# Substitutions in a minibinder against a DUF6968 protein

The target is a DUF6968 domain-containing protein from Nonomuraea.

Target sequence: MYEIAQRVLTLLTEPQREVTVTVGLPYEEPTGEWSCPYRIDGLAGWEHERKVSGVDSIQALEIVLTVVRSALEGSPEARDGLLVWEEFT

Starting binder sequence: SERERMRAYLMRALRKFLEDNDFELEEAEINDVFERGIAEAEKRGDMAHAQLYIVLAYFEVAREKEAAQ

Computed backbone of the complex, before any changes:
Amino acid sequence: MYEIAQRVLTLLTEPQREVTVTVGLPYEEPTGEWSCPYRIDGLAGWEHERKVSGVDSIQALEIVLTVVRSALEGSPEARDGLLVWEEFT
Amino acid sequence: SERERMRAYLMRALRKFLEDNDFELEEAEINDVFERGIAEAEKRGDMAHAQLYIVLAYFEVAREKEAAQ
Repeated sequence: MYEIAQRVLTLLTEPQREVTVTVGLPYEEPTGEWSCPYRIDGLAGWEHERKVSGVDSIQALEIVLTVVRSALEGSPEARDGLLVWEEFT
Repeated sequence: SERERMRAYLMRALRKFLEDNDFELEEAEINDVFERGIAEAEKRGDMAHAQLYIVLAYFEVAREKEAAQ
């Protein structure tokens, strides 16, 4: 994917690790749909490129951000209070 | 009808979403996700975003399945 956005979170395990969200450039498929690639490195089951699709590039971005938020918030790591975005959040 | 075409499009979009992300659901669960998302869109008067509500409903169902294990 061509990377356009990133967020780095800290996983408060011993030793500490990073969780990296990567969002790629939306692209138009031959069908006319728009796809947005993404991956979440450091989160088990999410460490490969996946994609979401929408009717245009904006909707694809809306959906990818929804998926990323849901994946992070629903993870065992987040539910255990171990997943922190930035030192101050 | 236009309603039937809209629902067919949204169901196709849901199945593509599941396939593209390697999410596995039984047929009854797929229908549950779909109907929850449609119901939320109707409740909010926001059918333009029905696909988003369906994606959110997927995560609700997925969480419930996990909790039942």

Every structure and every verdict on binding here comes from computation, not from measurement.

## D20E

D20E, in the binder's first helix, ranks lower than the starting design, which remains the baseline. Both aspartate and glutamate rest against target K51. The longer side chain adds a hydrogen bond to target S53 but brings its negative charge near target E29. Binder K16 gains a salt bridge to target E33 and a hydrogen bond to S53, while binder L52 loses contact with target T66. The repulsion and lost packing may outweigh the new polar contacts.

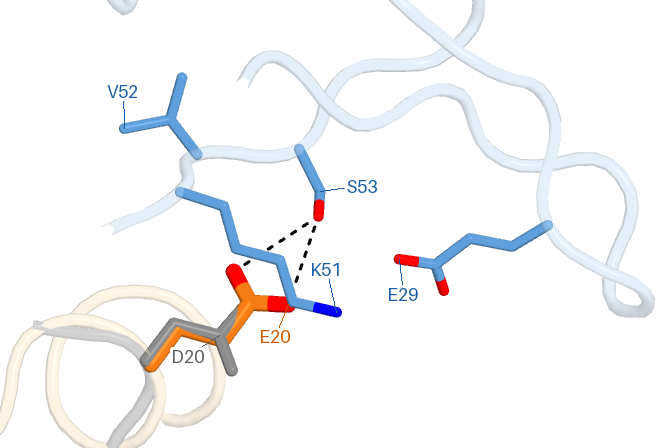
D20E beside target E29, K51, V52 and S53, with the old side chain in gray, the new one in orange and target residues in blue. Here and below, any dashes link polar atoms that lie close in one sampled model; the text goes by what most predictions agree on, which may be fewer bonds.

## Q51M

With Q51M in the third helix, the binder is far more likely to bind, by the model. Glutamine lies against target I63 and forms a hydrogen bond to the backbone of target S53. Methionine keeps only the I63 contact, and binder L52 loses its contact with target T66. A flexible, nonpolar side chain plausibly suits the isoleucine better than an amide, which is costly to remove from water. This candidate becomes the baseline.

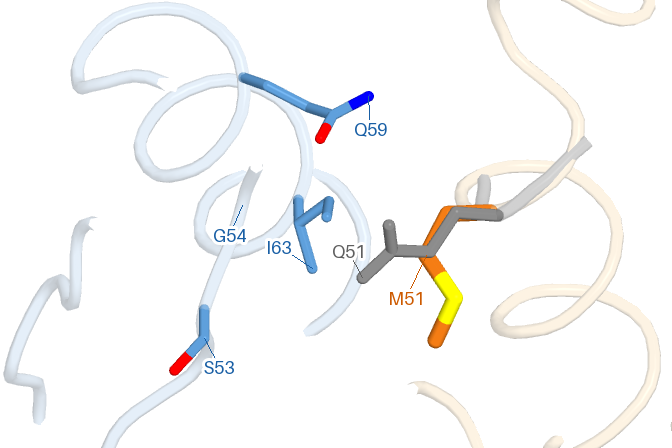
Q51M with target S53, G54, Q59 and I63.

## E24K and L56P

The modelled interface improves when E24K and L56P are made together, and both are carried forward. Binder position 24, in a loop, has no lasting contact with the target as either residue. In the third helix, proline meets target T66 as leucine does. Nearby, binder V55 now reaches target T66 and V67, and binder F59 reaches target A71. Proline usually strains a helix and may here adjust how it sits, but neither substitution is tested alone, so neither can take the credit.

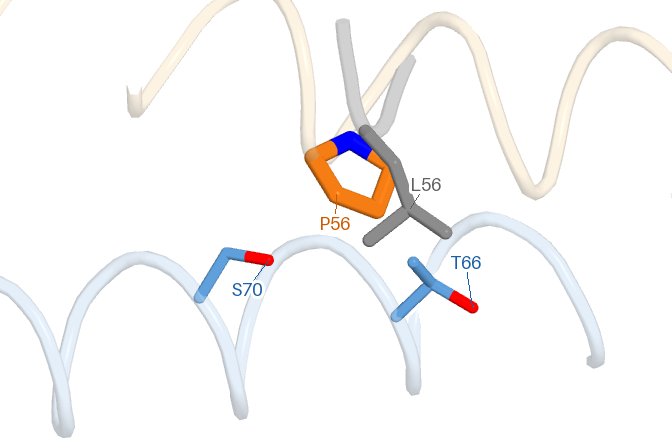
L56P with target T66 and S70.

## F17L

F17L, in the first helix, ranks higher and joins the baseline. Phenylalanine touches target V52 and V67, whereas leucine touches only V52. Binder Y9 settles against target V55, and binder F59 loses contact with target V67. The smaller hydrophobic side chain may let the surfaces fit more comfortably, though the contacts alone do not explain the gain.

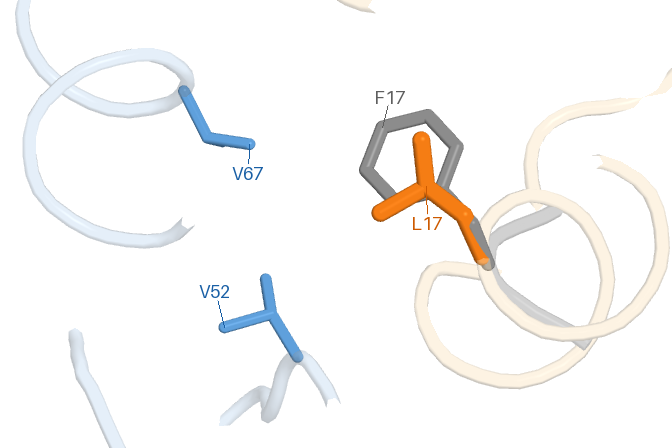
F17L with target V52 and V67.

## F59T

The candidate carrying F59T ranks far lower and is set aside. In the baseline, this phenylalanine extends from the third helix to target W46, in a loop, and to S70 and A71, in a helix. With threonine, the model finds no reliable placement for the binder. A short, polar side chain probably cannot span these two parts of the target.

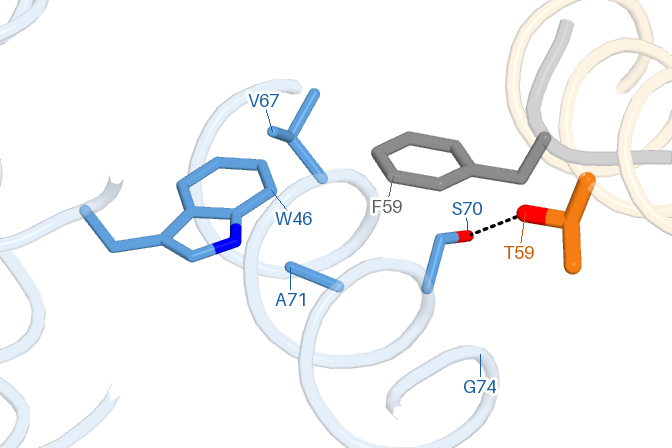
F59T with target W46, V67, S70, A71 and G74.

## F23Y

F23Y makes binding far less likely, by the model, so the baseline keeps its phenylalanine. That residue sits in a binder loop and leans on target W46, while the tyrosine variant has no dependable bound arrangement. Since the two differ only by a hydroxyl, the site may lack either the room for that group or a hydrogen-bonding partner for it.

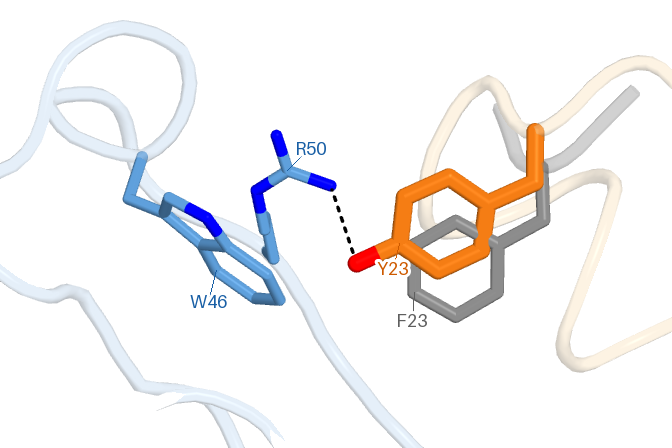
F23Y with target W46 and R50.

## Y9R

Y9R leaves the ranking about where it is, and the baseline stands. Tyrosine, in the binder's first helix, lies against target V55, whereas arginine finds no consistent partner. Losing this contact at so little cost suggests that it contributes little to the predicted binding.

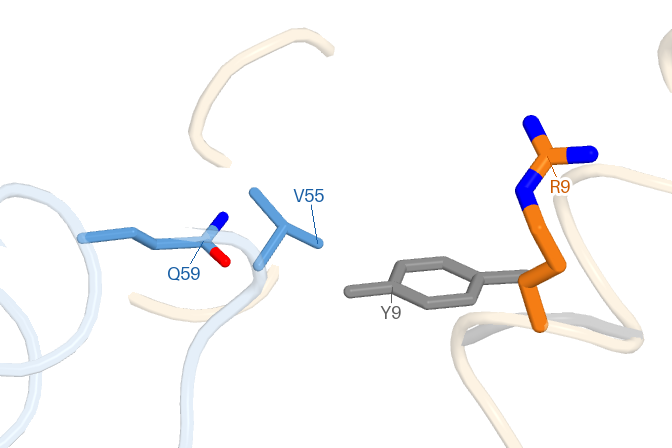
Y9R with target V55 and Q59.

## L52I and F59Y

When L52I is paired with F59Y, the modelled interface deteriorates sharply, and neither is kept. In the baseline's third helix, L52 contacts target E62 and I63, and F59 contacts target W46, S70 and A71. The double variant cannot be placed with confidence. Branching near the backbone at position 52 or a hydroxyl at position 59 could each disturb the fit, and this candidate does not separate them.

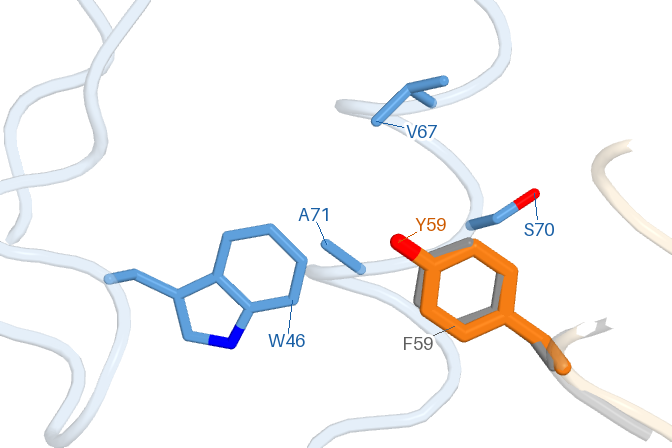
F59Y, made alongside L52I, with target W46, V67, S70 and A71.

## Y9L

With Y9L, the binder is about as likely to bind as the baseline, by the model, and tyrosine stays. Although hydrophobic, leucine does not maintain the tyrosine's contact with target V55 or form another steady one. Aromatic, charged and aliphatic residues all fare similarly, which points to a tolerant position.

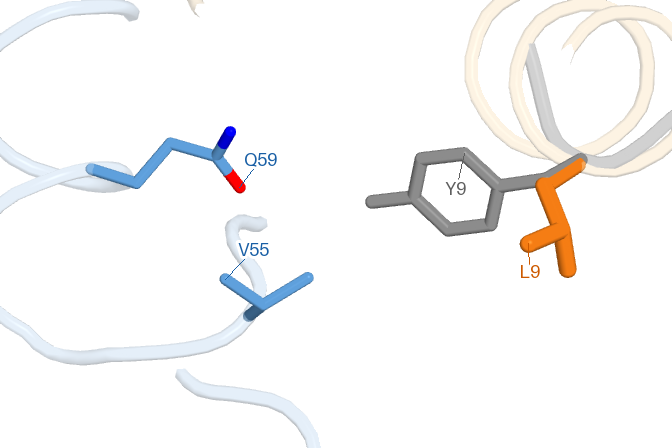
Y9L with target V55 and Q59.

## L52S

L52S ranks lower and is not adopted. Leucine fits against E62 and I63 on the target helix, while serine only grazes target T66. The contact between binder Y9 and target V55 also disappears. The likely cost is the loss of nonpolar surface at position 52, since serine is too small and polar to cover I63 as leucine does.

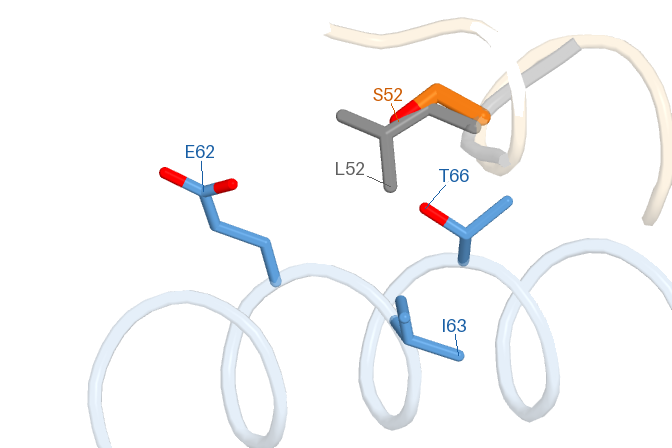
L52S with target E62, I63 and T66.

## F59Q

By the model, F59Q leaves the binder far less likely to bind, and the baseline is unchanged. No convincing complex emerges once the ring that meets target W46, S70 and A71 is gone. Glutamine reaches farther than threonine, but its flexible chain and polar amide appear to be a poor replacement for a broad hydrophobic face.

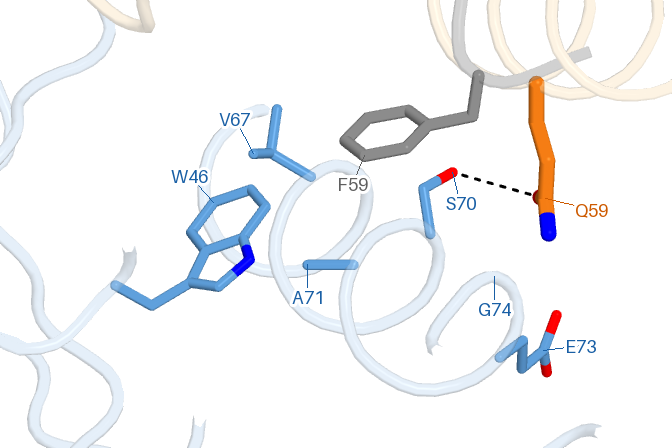
F59Q with target W46, V67, S70, A71, E73 and G74.

## F59Y

On its own, F59Y ranks far lower and is dropped. Tyrosine retains the ring that lies against target W46, S70 and A71 in the baseline, yet the binder's position becomes uncertain. The hydroxyl may crowd the site or be buried without a partner. This substitution is enough to account for the result of its pairing with L52I, whose own effect remains unknown.

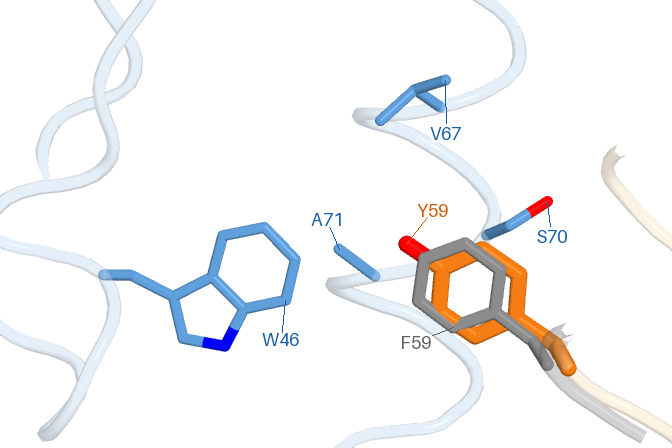
F59Y with target W46, V67, S70 and A71.

## R63S

The modelled interface holds roughly steady with R63S, in the third helix, and the baseline retains arginine. Binder R63 lies against target R79, putting like charges close together. Serine removes that pairing but only brushes R79, and binder Y9 loses target V55. Relief of repulsion may offset the lost packing, or both may matter little.

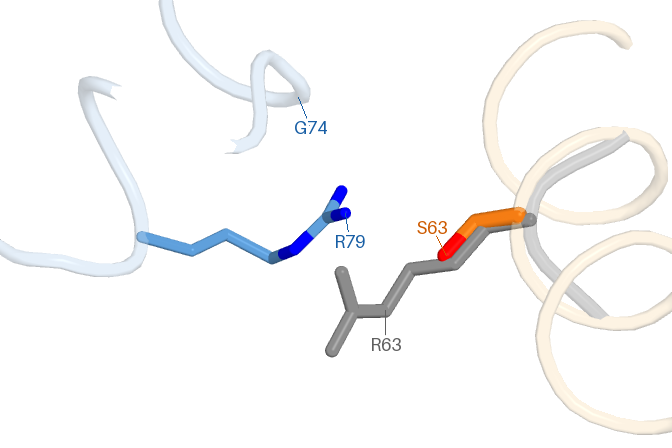
R63S with target G74 and R79.

## F23Y and R63P

Combining F23Y with R63P gives a candidate that ranks far lower, and neither goes forward. The baseline sets F23 against target W46 and R63 against target R79, but the variant yields no trustworthy structure for comparison. F23Y alone already causes a large drop, so any further harm from proline in the third helix cannot be judged.

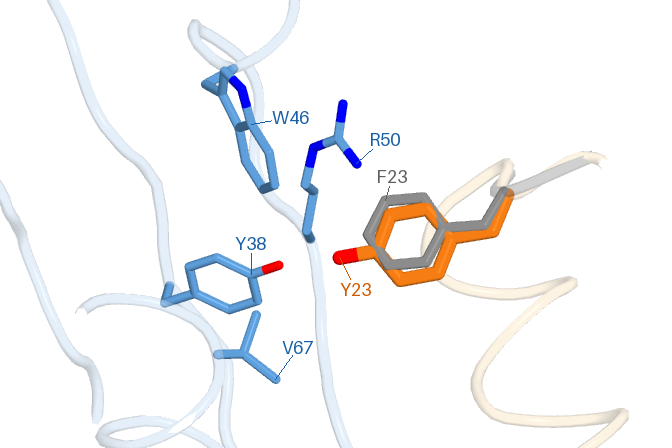
F23Y, made alongside R63P, with target Y38, W46, R50 and V67.

## K16N and H49K

K16N and H49K together make binding less likely, by the model, and the baseline stays. In the first helix, K16 lies along target E33 and S53, near the like charge of target K51, whereas asparagine makes no stable contact. At binder loop position 49, histidine's faint touch on target E62 becomes a lysine salt bridge. Binder Y9 also loses target V55. The new bridge may fail to repay the loss of K16's reach, although the two effects are not isolated.

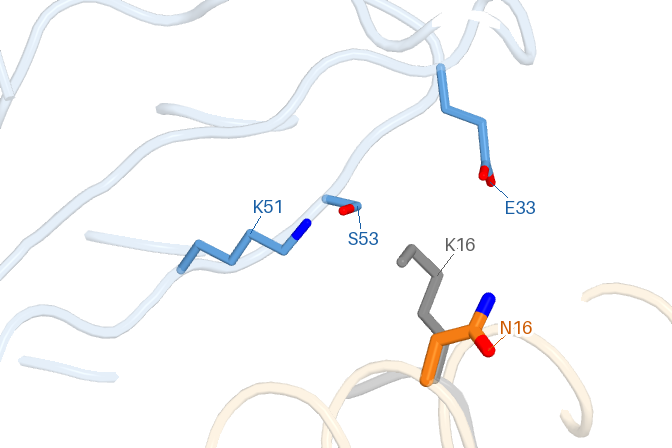
K16N with target E33, K51 and S53.

## L52T and F59R

With L52T and F59R, the modelled interface deteriorates severely, and both are discarded. Polar residues replace the leucine beside target E62 and I63 and the phenylalanine beside target W46, S70 and A71, leaving no well-defined binding mode. Burying a charge at position 59 would plausibly be costly, but the smaller residue at position 52 may also contribute.

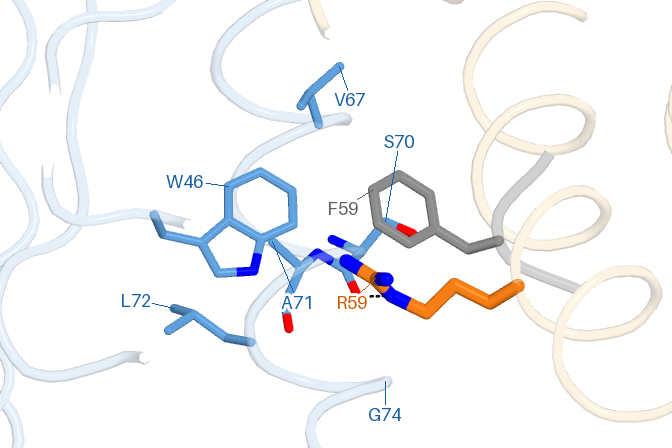
F59R with target W46, V67, S70, A71, L72 and G74.

## F59L

F59L ranks far below the baseline, which keeps F59. Leucine preserves the nonpolar character of the residue facing target W46, S70 and A71, but the model can no longer seat the binder reliably. Hydrophobicity alone therefore seems insufficient, and the reach and flat shape of the phenyl ring probably matter too.

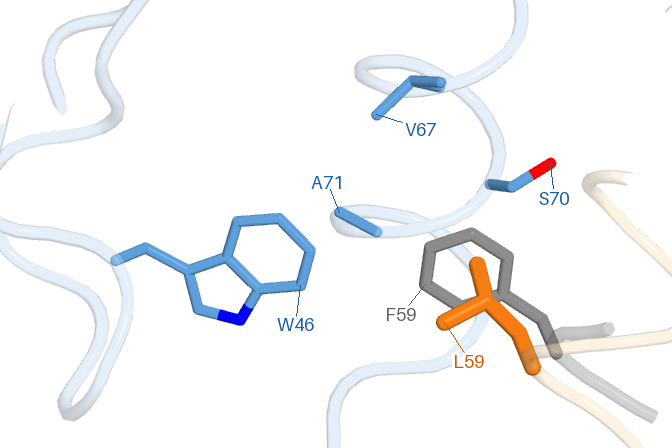
F59L with target W46, V67, S70 and A71.

## L52F and F59W

The candidate with L52F and F59W is far less likely to bind, by the model, and is not retained. Both side chains grow, one beside target E62 and I63 and the other beside target W46, S70 and A71, and no credible docked arrangement results. Overcrowding is a reasonable inference, but it cannot be assigned to either position.

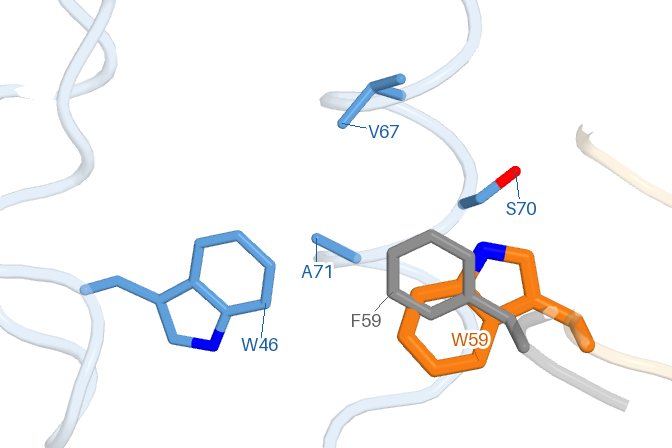
F59W with target W46, V67, S70 and A71.

## The resulting design

The best design overall carries F17L, E24K, Q51M and L56P. It ranks far higher than the start, and its interface is predicted with confidence.

Final binder sequence: SERERMRAYLMRALRKLLEDNDFKLEEAEINDVFERGIAEAEKRGDMAHAMLYIVPAYFEVAREKEAAQ

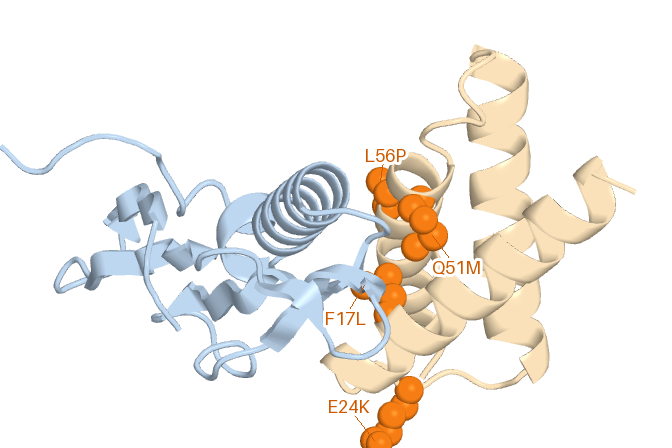
The final complex, with the target in pale blue, the binder in pale orange and side chains that differ from the start as orange spheres.

## What this target wants from a binder

The predictions most strongly favor phenylalanine at binder positions 23 and 59, both against target W46, with F59 also covering target S70 and A71. Tyrosine at either position ranks far lower, as do threonine, glutamine and leucine at 59.

Along the target helix, they favor nonpolar side chains: methionine at binder position 51 against I63, and leucine at 52 against E62 and I63. Binder V55 and P56 extend this surface over target T66, although proline is supported only in combination with E24K.

On the target's strands, leucine is preferred to phenylalanine at binder position 17, against V52, and aspartate to glutamate at 20, against K51. Lysine at 16 seems worth keeping. Binder N21 forms hydrogen bonds with target Y38, R50 and K51, though no substitution tests its importance. Binder positions 9 and 63 appear more permissive.

The predictions thus argue against changing the size or polarity of the rings around target W46, putting a small polar residue at binder position 52, and extending negative charge toward target E29.